# Tuning a nanobody against a DUF1642 protein

The target is a DUF1642 domain-containing protein. Its binding site spans several strands and the neighbouring loops and helices, mixing nonpolar side chains with acidic ones.

Target sequence: MSYDLMVFEKAQAPNNKTEFIKWYENQVEWKEDHNYDSIEVSSANLKNWFMDMIQVFPPMEGEFALSDDEIENDEDLANRITDYCIGKDVIYACFAWSLAEDAYNTMLKIALKHGVGFFDVSGNGEIILSECDEQN

Starting nanobody: QLQLVESGGGLVQAGGSMRLSCAASRNASFLPMGWHRQAPGKQRELVAKIDGDITDYADSVKGRFTISRDNTKNTVYLQMNSLKVEDTAVYYCAAERPPRGTYYWGQGTQVTVSS

Here is the predicted structure of the unmutated complex.
Amino acid sequence: MSYDLMVFEKAQAPNNKTEFIKWYENQVEWKEDHNYDSIEVSSANLKNWFMDMIQVFPPMEGEFALSDDEIENDEDLANRITDYCIGKDVIYACFAWSLAEDAYNTMLKIALKHGVGFFDVSGNGEIILSECDEQN
Amino acid sequence: QLQLVESGGGLVQAGGSMRLSCAASRNASFLPMGWHRQAPGKQRELVAKIDGDITDYADSVKGRFTISRDNTKNTVYLQMNSLKVEDTAVYYCAAERPPRGTYYWGQGTQVTVSS
């Protein structure tokens, strides 16, 4: 069972929770015409988020996936491999439950750094747009 | 990329038992995993699925087959007991990519049950 989090392009998402959930449900129907494994489809802010994020949680698939040698030579990094579903306006990430706290803190920190929204899919449905929301 | 390698298939007499293994090349313990099978001329069908502690089985194998997972070895098992001739098929390991609805697939292992 994965621990799921999502980042998103704030300009493309509704501001209120009811409309956000409907927007989210449409996004996770995964109906874009590509395989969701390439960061080149995403906004500049999401790409910047992804490039920082994969230094800590490498992707399972795509251009930046670890090689077999990297996996064999770094067990800690290999245990952090994450399944990313990369869309135009969202990036959905599936983590091992044992990494949930580290994944939450890392993903949120990098989201705030790059000005992308954060949605705690597996938690209480928390939506964070800025540092102000984090404190509330 | 994630690779799944099945082993343990072969020939067995009806009423016998067999254990299949599926080794993953990466840590996939956070993904739902399962076994599917395909008999000649038939569609591939789900046999057993494990997602965390939750298991699910096709009606045709309930009480005879048991799925389990050893996360320290990145391996999923299918224990098949009381085998029947109709269990003859190629058995495929799969890892699900939720929420995408797609799969990583193994190459399959043949199970043949003789009367």

All structures and binding outcomes here come from computer prediction rather than measurement. Residues are numbered sequentially along each chain, not by an antibody scheme.

The starting nanobody meets the site mainly through its CDR1 and CDR3 loops. Every substitution is in the nanobody, and each mutant is built from and compared with the incumbent, the best design so far.

## CDR1 beside the target's Met60

Would ordering p.Phe30Leu/p.Leu31Phe/p.Pro98Thr give us a better binder than we have now? Yes, it is predicted to be better. The binder's Phe30 lies against target Ser2, Met60, Cys94, Phe95 and Ala96, with a backbone hydrogen bond to Ser2; the smaller Leu30 only grazes this patch. Next door, Phe31 keeps leucine's contact with target Met60 and also reaches Asp83. Thr98 has no lasting contact, where proline brushes target Asp83 and Cys94.

Moving the aromatic ring along by one position may suit the surface better, although this mutant cannot separate the substitutions. It becomes the incumbent, carrying all three forward.

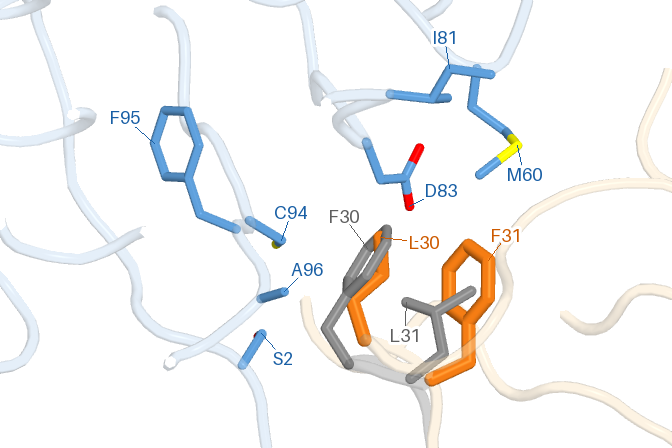
p.Phe30Leu/p.Leu31Phe near target Met60, Asp83 and Cys94, with old side chains gray, new ones orange and target residues blue. Here and below, any dashes link polar atoms that lie close in one sampled model; the description keeps to bonds found in a majority of the models.

Would p.Arg26Met/p.Leu30Tyr/p.Phe31His be a stronger or a weaker candidate? Much weaker, the prediction suggests. Met26 rests on target Met60 and Ile81, but lacks arginine's salt bridge to Asp68 and hydrogen bond to the Leu66 backbone. Tyr30 meets target Ser2, Phe95 and Ala96 and bonds to the Ile81 backbone, while His31 keeps phenylalanine's partners. The lost charge pair is one plausible cost, and the incumbent stays.

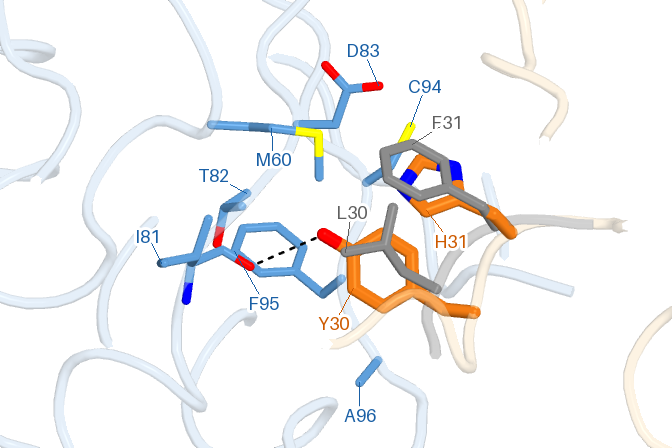
p.Leu30Tyr/p.Phe31His among target Met60, Ile81, Asp83 and Phe95.

## CDR2 and the middle of CDR3

Which binds more strongly, p.Asp51Leu/p.Pro99Leu or the incumbent? The incumbent is predicted to. Leu51 still touches target Met1 but loses aspartate's hydrogen bond to its backbone. Leu99 keeps proline's backbone hydrogen bond to target Trp30 and its contacts with Tyr92 and Cys94, yet no longer nestles against Trp30. Either loss could matter, as could the flexibility that comes with removing a proline.

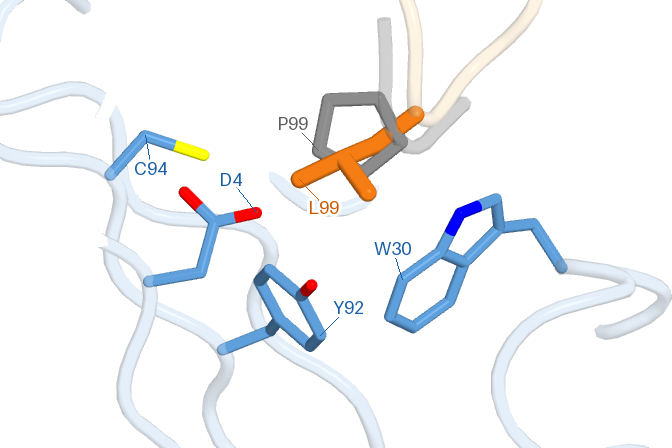
p.Pro99Leu beside target Trp30, Tyr92 and Cys94.

How does p.Ser29Pro/p.Pro99Glu/p.Arg100Gly compare with the incumbent? It is predicted to underperform badly. No reliable binding pose emerges, so only the old contacts can guide us. The binder's Ser29 just skims target Ala96, and Pro99 sits against target Trp30, Tyr92 and Cys94. Arg100 forms salt bridges with target Asp37 and Asp83, bonds to the backbones of Asn35 and Tyr84, and touches Trp30 and Cys85. Glycine has no side chain to do this work, making it a likely contributor.

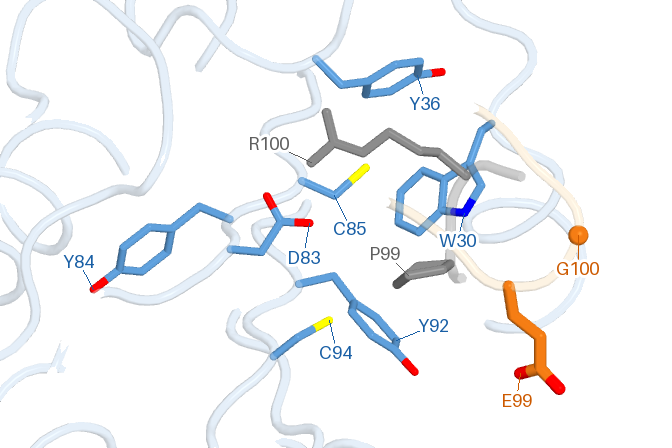
p.Pro99Glu/p.Arg100Gly laid onto the incumbent's pose, near target Trp30, Asp83 and Tyr92.

If we swap in p.Ile54Asp/p.Pro99Glu, does the binder hold on any differently? Yes, its predicted hold improves. Position 54 makes no steady target contact before or after. Glu99 retains the backbone hydrogen bond to target Trp30 and the contact with Tyr92, but gives up proline's packing against Trp30 and Cys94 and brings a negative charge near Asp4.

These local changes do not explain the gain. A shift in seating might: binder Leu2, Arg26 and Asn27 now touch target Met60, Ile81 and Asn79 respectively, while Arg100 leaves target Trp30. Both substitutions pass into the new incumbent.

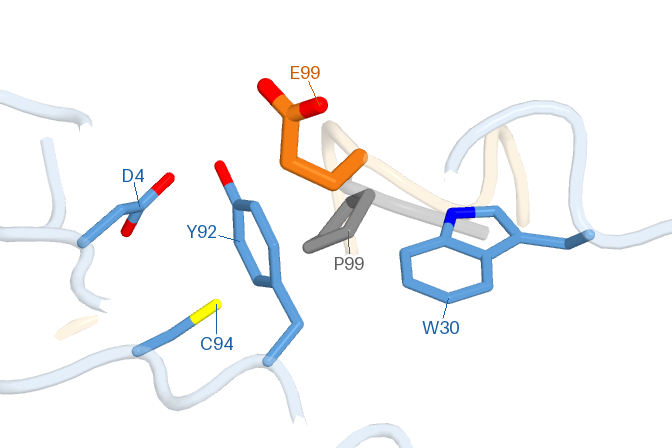
p.Pro99Glu beside target Asp4, Trp30 and Tyr92.

## CDR1 and its neighbouring loops

Would ordering p.Arg26Tyr/p.Leu30Val/p.Arg97Tyr give us a better binder? No, a far worse one is predicted, with no dependable pose. In the incumbent, Arg26 pairs with target Asp68, Arg97 with target Asp37 and Asp83, and Leu30 touches target Cys94. Tyrosine offers these acids no positive charge, and valine has less reach than leucine, so several supports may fail together.

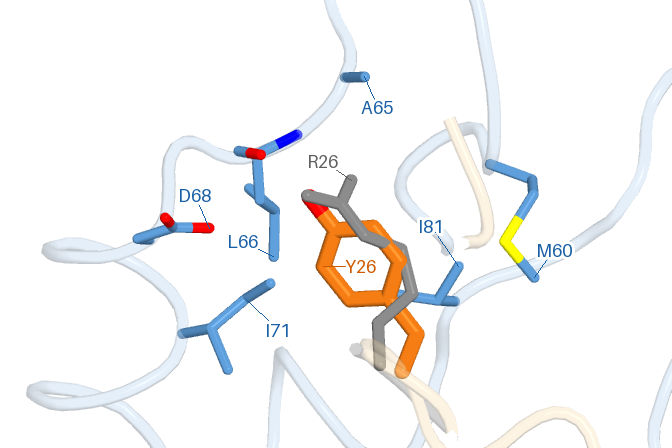
p.Arg26Tyr overlaid on the incumbent's pose, near target Leu66, Asp68 and Ile71.

Is p.Phe31Gly/p.Glu99Asp a stronger or a weaker candidate? Far weaker in the prediction, which cannot place it with confidence. Glycine removes the ring that covers target Met60 and Asp83, and may loosen CDR1. Aspartate keeps the charge at position 99 on a shorter side chain, which might fit less well between target Asp4 and Tyr92.

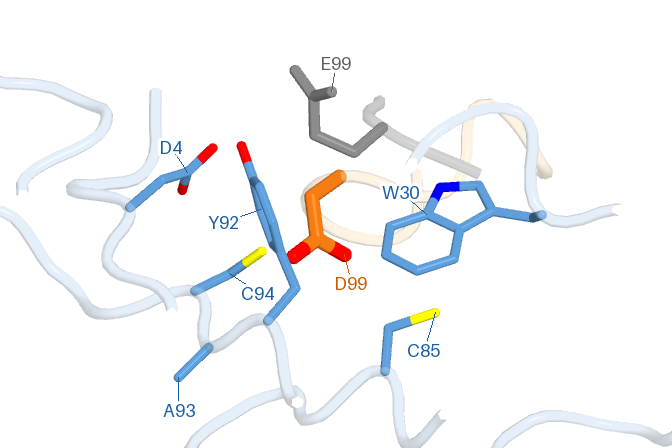
p.Glu99Asp laid onto the incumbent's pose, near target Asp4, Trp30 and Tyr92.

Between p.Leu30Asn/p.Pro32Tyr/p.Asp51Tyr and the incumbent, which binds more strongly? The incumbent, by a wide predicted margin. The mutant's pose is uncertain, but asparagine puts a polar group where leucine meets target Cys94. Binder Pro32 and Asp51 both lie near target Met1, so replacing them with bulky tyrosines could crowd the target's amino terminus.

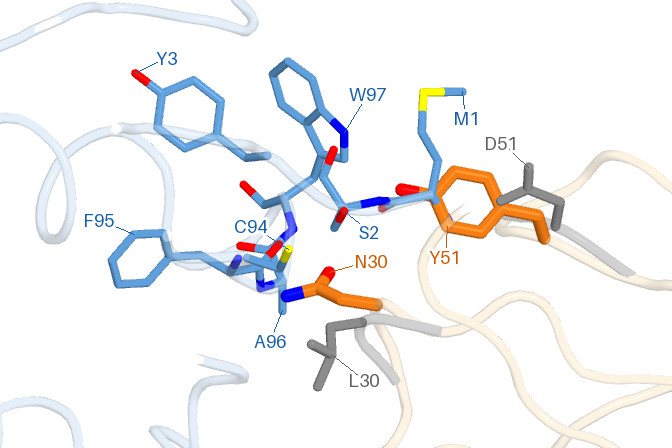
p.Leu30Asn/p.Asp51Tyr overlaid on the incumbent's pose, near target Met1, Ser2 and Cys94.

How does p.Leu30His/p.Glu99Val affect the binder? It is expected to fall far short of the incumbent. His30 trades target Cys94 for Ser2, Phe95 and Ala96. Val99 removes the like charge near target Asp4 and adds packing against Trp30 and Cys94, which looks attractive locally. Elsewhere, however, Arg26 loses its salt bridge to target Asp68, and Arg100 its bridge to target Asp83. Those indirect losses may outweigh the added packing.

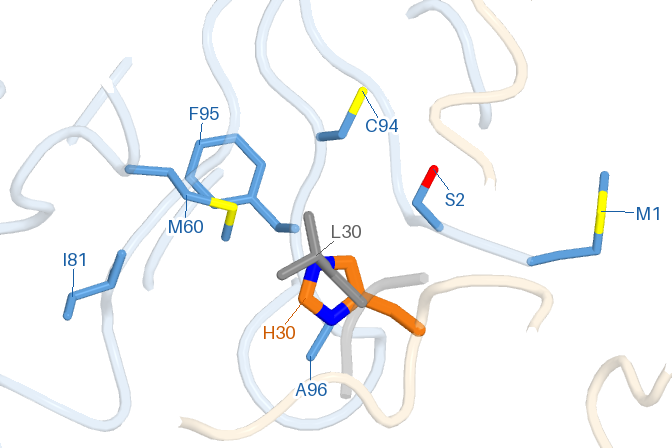
p.Leu30His among target Ser2, Cys94, Phe95 and Ala96.

If we swap in p.Leu30Phe/p.Phe31Leu/p.Glu99Pro, does the grip change? Yes, the modelled grip weakens. All three positions return to their starting residues. Phe30 spreads over target Met60, Thr82, Asp83, Phe95 and Ala96, Leu31 touches only target Met60, and Pro99 again lies against target Trp30 and Cys94. Meanwhile, binder Arg26 loses target Met60 and binder Asn27 loses target Asn79, suggesting that CDR1 sits differently.

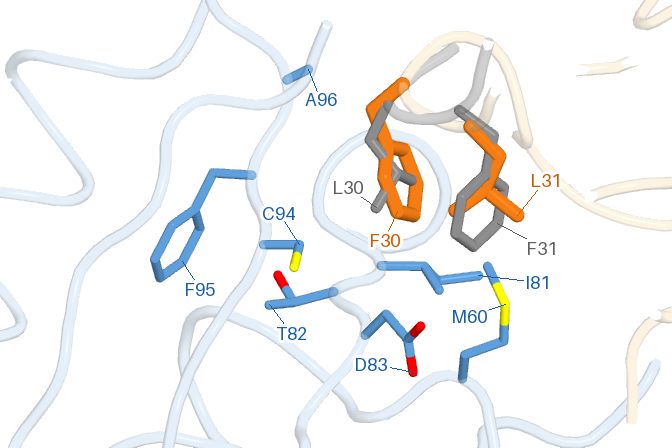
p.Leu30Phe/p.Phe31Leu near target Met60, Thr82, Asp83 and Phe95.

## Around the target's Asp37 and amino terminus

Would ordering p.Glu99Arg/p.Arg100Val improve on the incumbent? No, it is computed to be a much worse binder. Val100 touches target Trp30 but cannot reproduce arginine's salt bridges to Asp37 and Asp83 or its hydrogen bonds to the target backbone. The new Arg99 merely brushes target Val28 and Tyr92. An arginine somewhere in the loop is apparently not enough: it has to reach the acids.

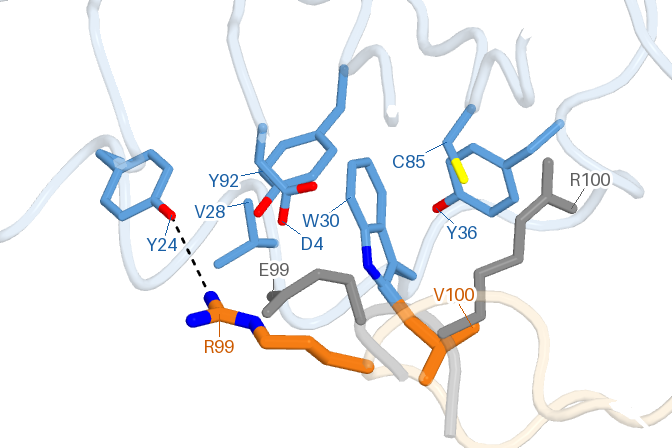
p.Glu99Arg/p.Arg100Val near target Val28, Trp30 and Tyr92.

Would p.Pro32Met/p.Asp51Thr make a stronger or a weaker candidate? Much weaker, it seems from the prediction, and no trustworthy pose results. In the incumbent, Asp51 hydrogen-bonds to the backbone of target Met1, which Pro32 only grazes. Threonine may miss that bond, and proline may matter more for shaping CDR1 than for touching the target.

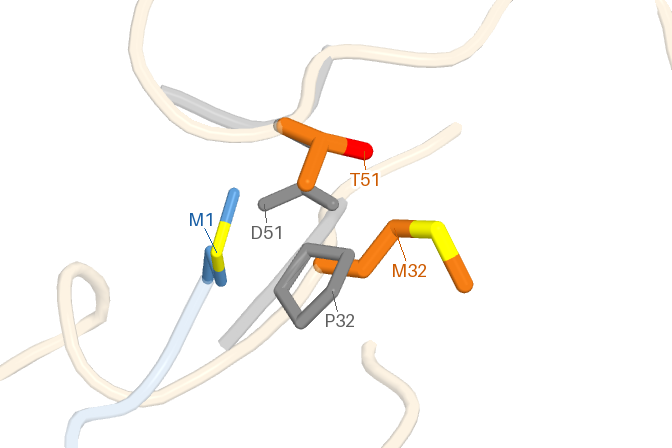
p.Pro32Met/p.Asp51Thr laid onto the incumbent's pose, beside target Met1.

## Across the target's Met60, Glu61 and Cys94

Which binds more strongly, p.Leu30Phe/p.Phe31Leu or the incumbent? The incumbent is predicted to be far stronger. Phe30 recovers its starting contacts, including the backbone hydrogen bond to target Ser2. Leu31 loses target Asp83, and binder Arg26 and Asn27 again part from target Met60 and Asn79.

This mutant isolates the pair, supporting Leu30 with Phe31 without telling us which matters more. The same reversal costs less when Pro99 accompanies it, so Glu99 is probably not an advantage in every setting.

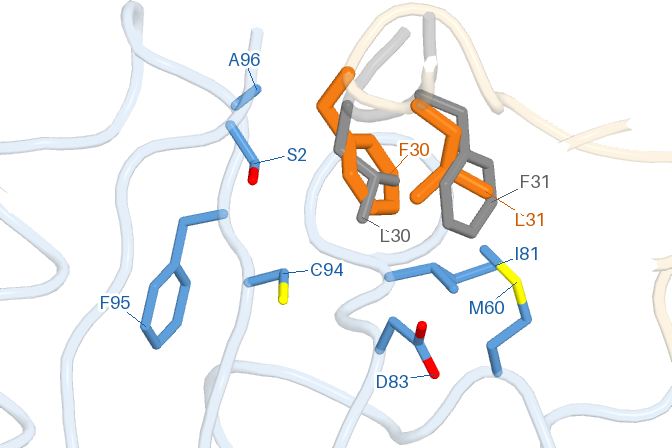
p.Leu30Phe/p.Phe31Leu among target Ser2, Met60, Asp83 and Cys94.

How does p.Asp51Val/p.Arg97Tyr/p.Tyr104Arg fare against the incumbent? It is predicted to do far worse, and its placement is unresolved. The substitutions remove the side chain that bonds to target Met1, a charge that pairs with target Asp37 and Asp83, and the tyrosine that touches and hydrogen-bonds to target Glu61. Arg104 could in principle pair with that glutamate, but nothing suggests it compensates.

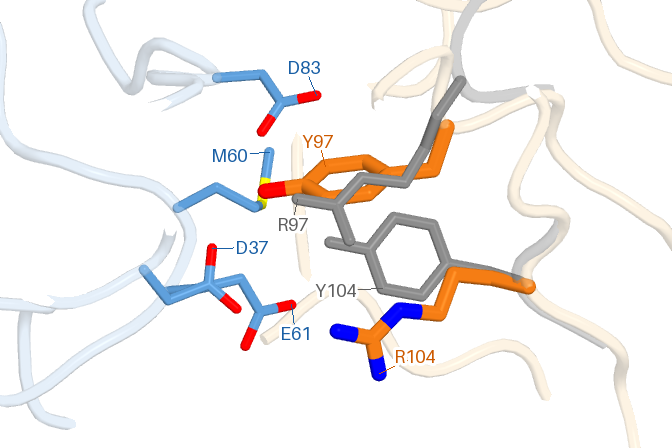
p.Arg97Tyr/p.Tyr104Arg overlaid on the incumbent's pose, near target Asp37, Glu61 and Asp83.

With p.Leu30Tyr/p.Glu99Pro swapped in, does the binder hold on differently? Yes, it is predicted to hold less well. Tyr30 keeps target Cys94, adds Ser2, Phe95 and Ala96, and bonds to the Ile81 backbone. Pro99 rests on target Trp30 and Tyr92, but the backbone hydrogen bond to Trp30 disappears. Packing of binder Asn27 against target Asn79, and of Asp51 against target Met1, also goes. A ring at position 30 may win local contacts at a cost to the wider fit.

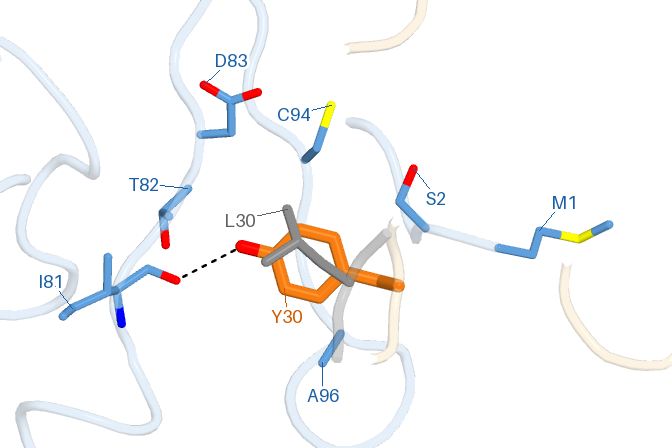
p.Leu30Tyr near target Ser2, Ile81, Cys94 and Ala96.

## The target's Asp37, Asp68 and Asp83

Would ordering p.Glu99Lys/p.Arg100His/p.Tyr104Phe give us a better binder? No, the prediction is far worse. Lys99 takes over part of Arg100's role, pairing with target Asp37 and bonding to the Asn35 backbone, but does not engage Asp83 or Tyr84. His100 only skims target Glu29 and Trp30. Phe104 touches target Met60 and Glu61 but lacks the hydroxyl that bonds to Glu61. The lysine appears unable to offset these losses.

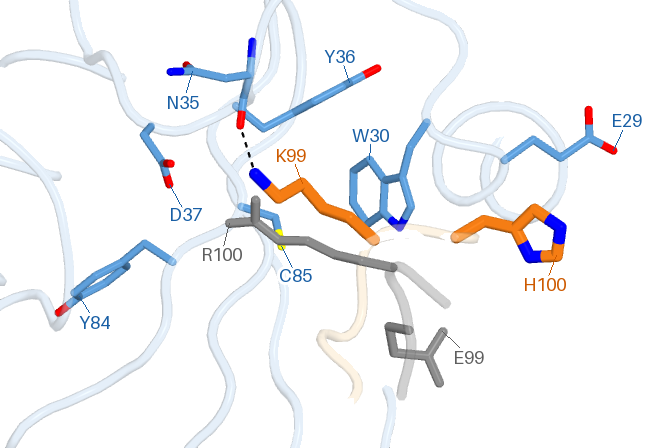
p.Glu99Lys/p.Arg100His near target Trp30, Asn35 and Asp37.

Is p.Asp51Tyr/p.Arg100Leu a stronger or a weaker candidate? Far weaker, as modelled. Tyr51 bonds to the backbones of target Met1 and Ser2, so the link to the amino terminus survives. Leu100 lies against target Trp30, Tyr36 and Cys85 but makes none of arginine's salt bridges or hydrogen bonds. Nonpolar contact seems a poor exchange in this acidic part of the site.

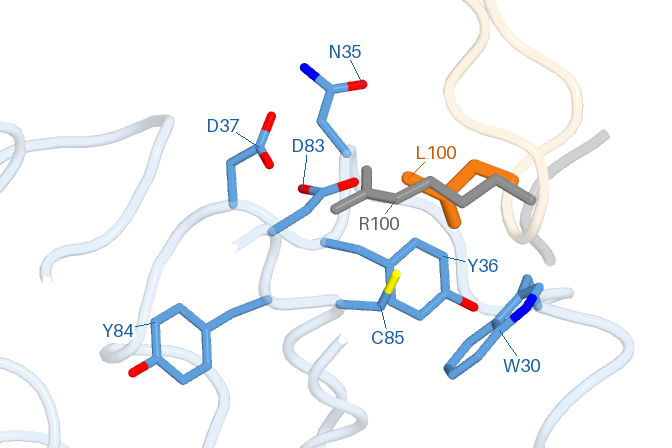
p.Arg100Leu among target Trp30, Tyr36, Asp37, Asp83 and Cys85.

How does p.Arg26Trp/p.Arg97Asn compare with the incumbent? It is expected to underperform severely, with no convincing pose. Arg26 lays its long side chain against target Met60, Ile71 and Ile81 while pairing with Asp68, and tryptophan offers bulk without that charge. Asn97 is short and neutral where arginine bridges to target Asp37 and Asp83. Lost charge pairing is again a likely explanation.

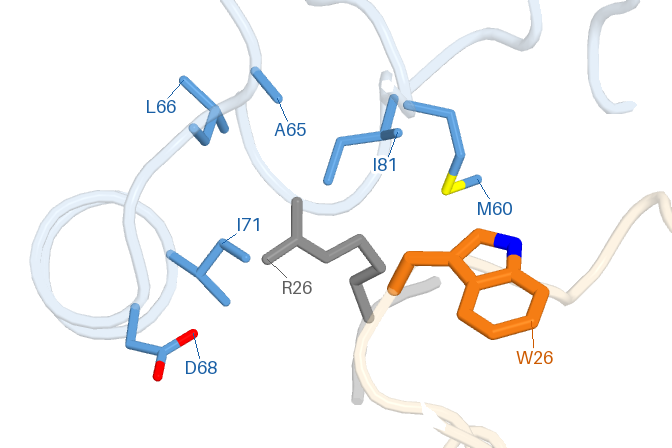
p.Arg26Trp laid onto the incumbent's pose, near target Met60, Asp68, Ile71 and Ile81.

## The whole interface

The best design is p.Phe30Leu/p.Leu31Phe/p.Ile54Asp/p.Pro98Thr/p.Pro99Glu. It is predicted to bind far better than the starting nanobody, and its interface is modelled with confidence.

Final sequence: QLQLVESGGGLVQAGGSMRLSCAASRNASLFPMGWHRQAPGKQRELVAKIDGDDTDYADSVKGRFTISRDNTKNTVYLQMNSLKVEDTAVYYCAAERTERGTYYWGQGTQVTVSS

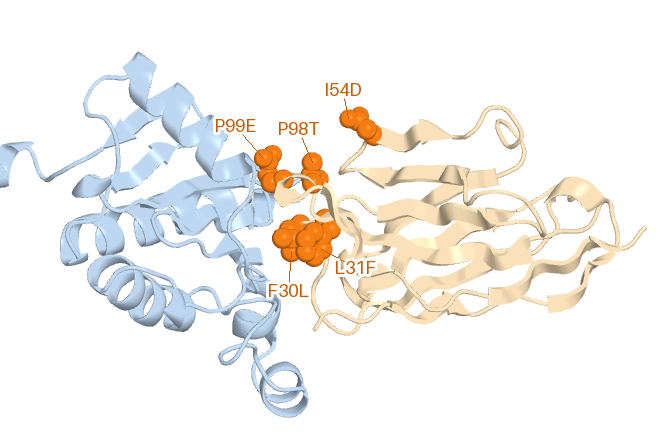
The final complex, with the target pale blue, the binder pale orange and side chains that differ from the start as orange spheres.

The predictions favor arginines at binder positions 26, 97 and 100, the first facing target Asp68 and the others Asp37 and Asp83. Every mutant lacking one fares far worse, though each also carries other substitutions. In CDR1 they favor a medium-sized aliphatic Leu30 against target Cys94, followed by an aromatic Phe31 over target Met60 and Asp83.

The favored design also keeps hydrogen-bonding side chains at Asp51 and Tyr104, facing target Met1 and Glu61, and retains Pro32. Its Glu99 bonds through the backbone to target Trp30, but the individual merits of Glu99, Asp54 and Thr98 remain unresolved.

The predictions argue against replacing the arginines with neutral residues, putting a ring at position 30, or stripping the side chain from position 31. They also caution against judging a substitution by its own new contacts, since extra packing in one place often comes with losses elsewhere.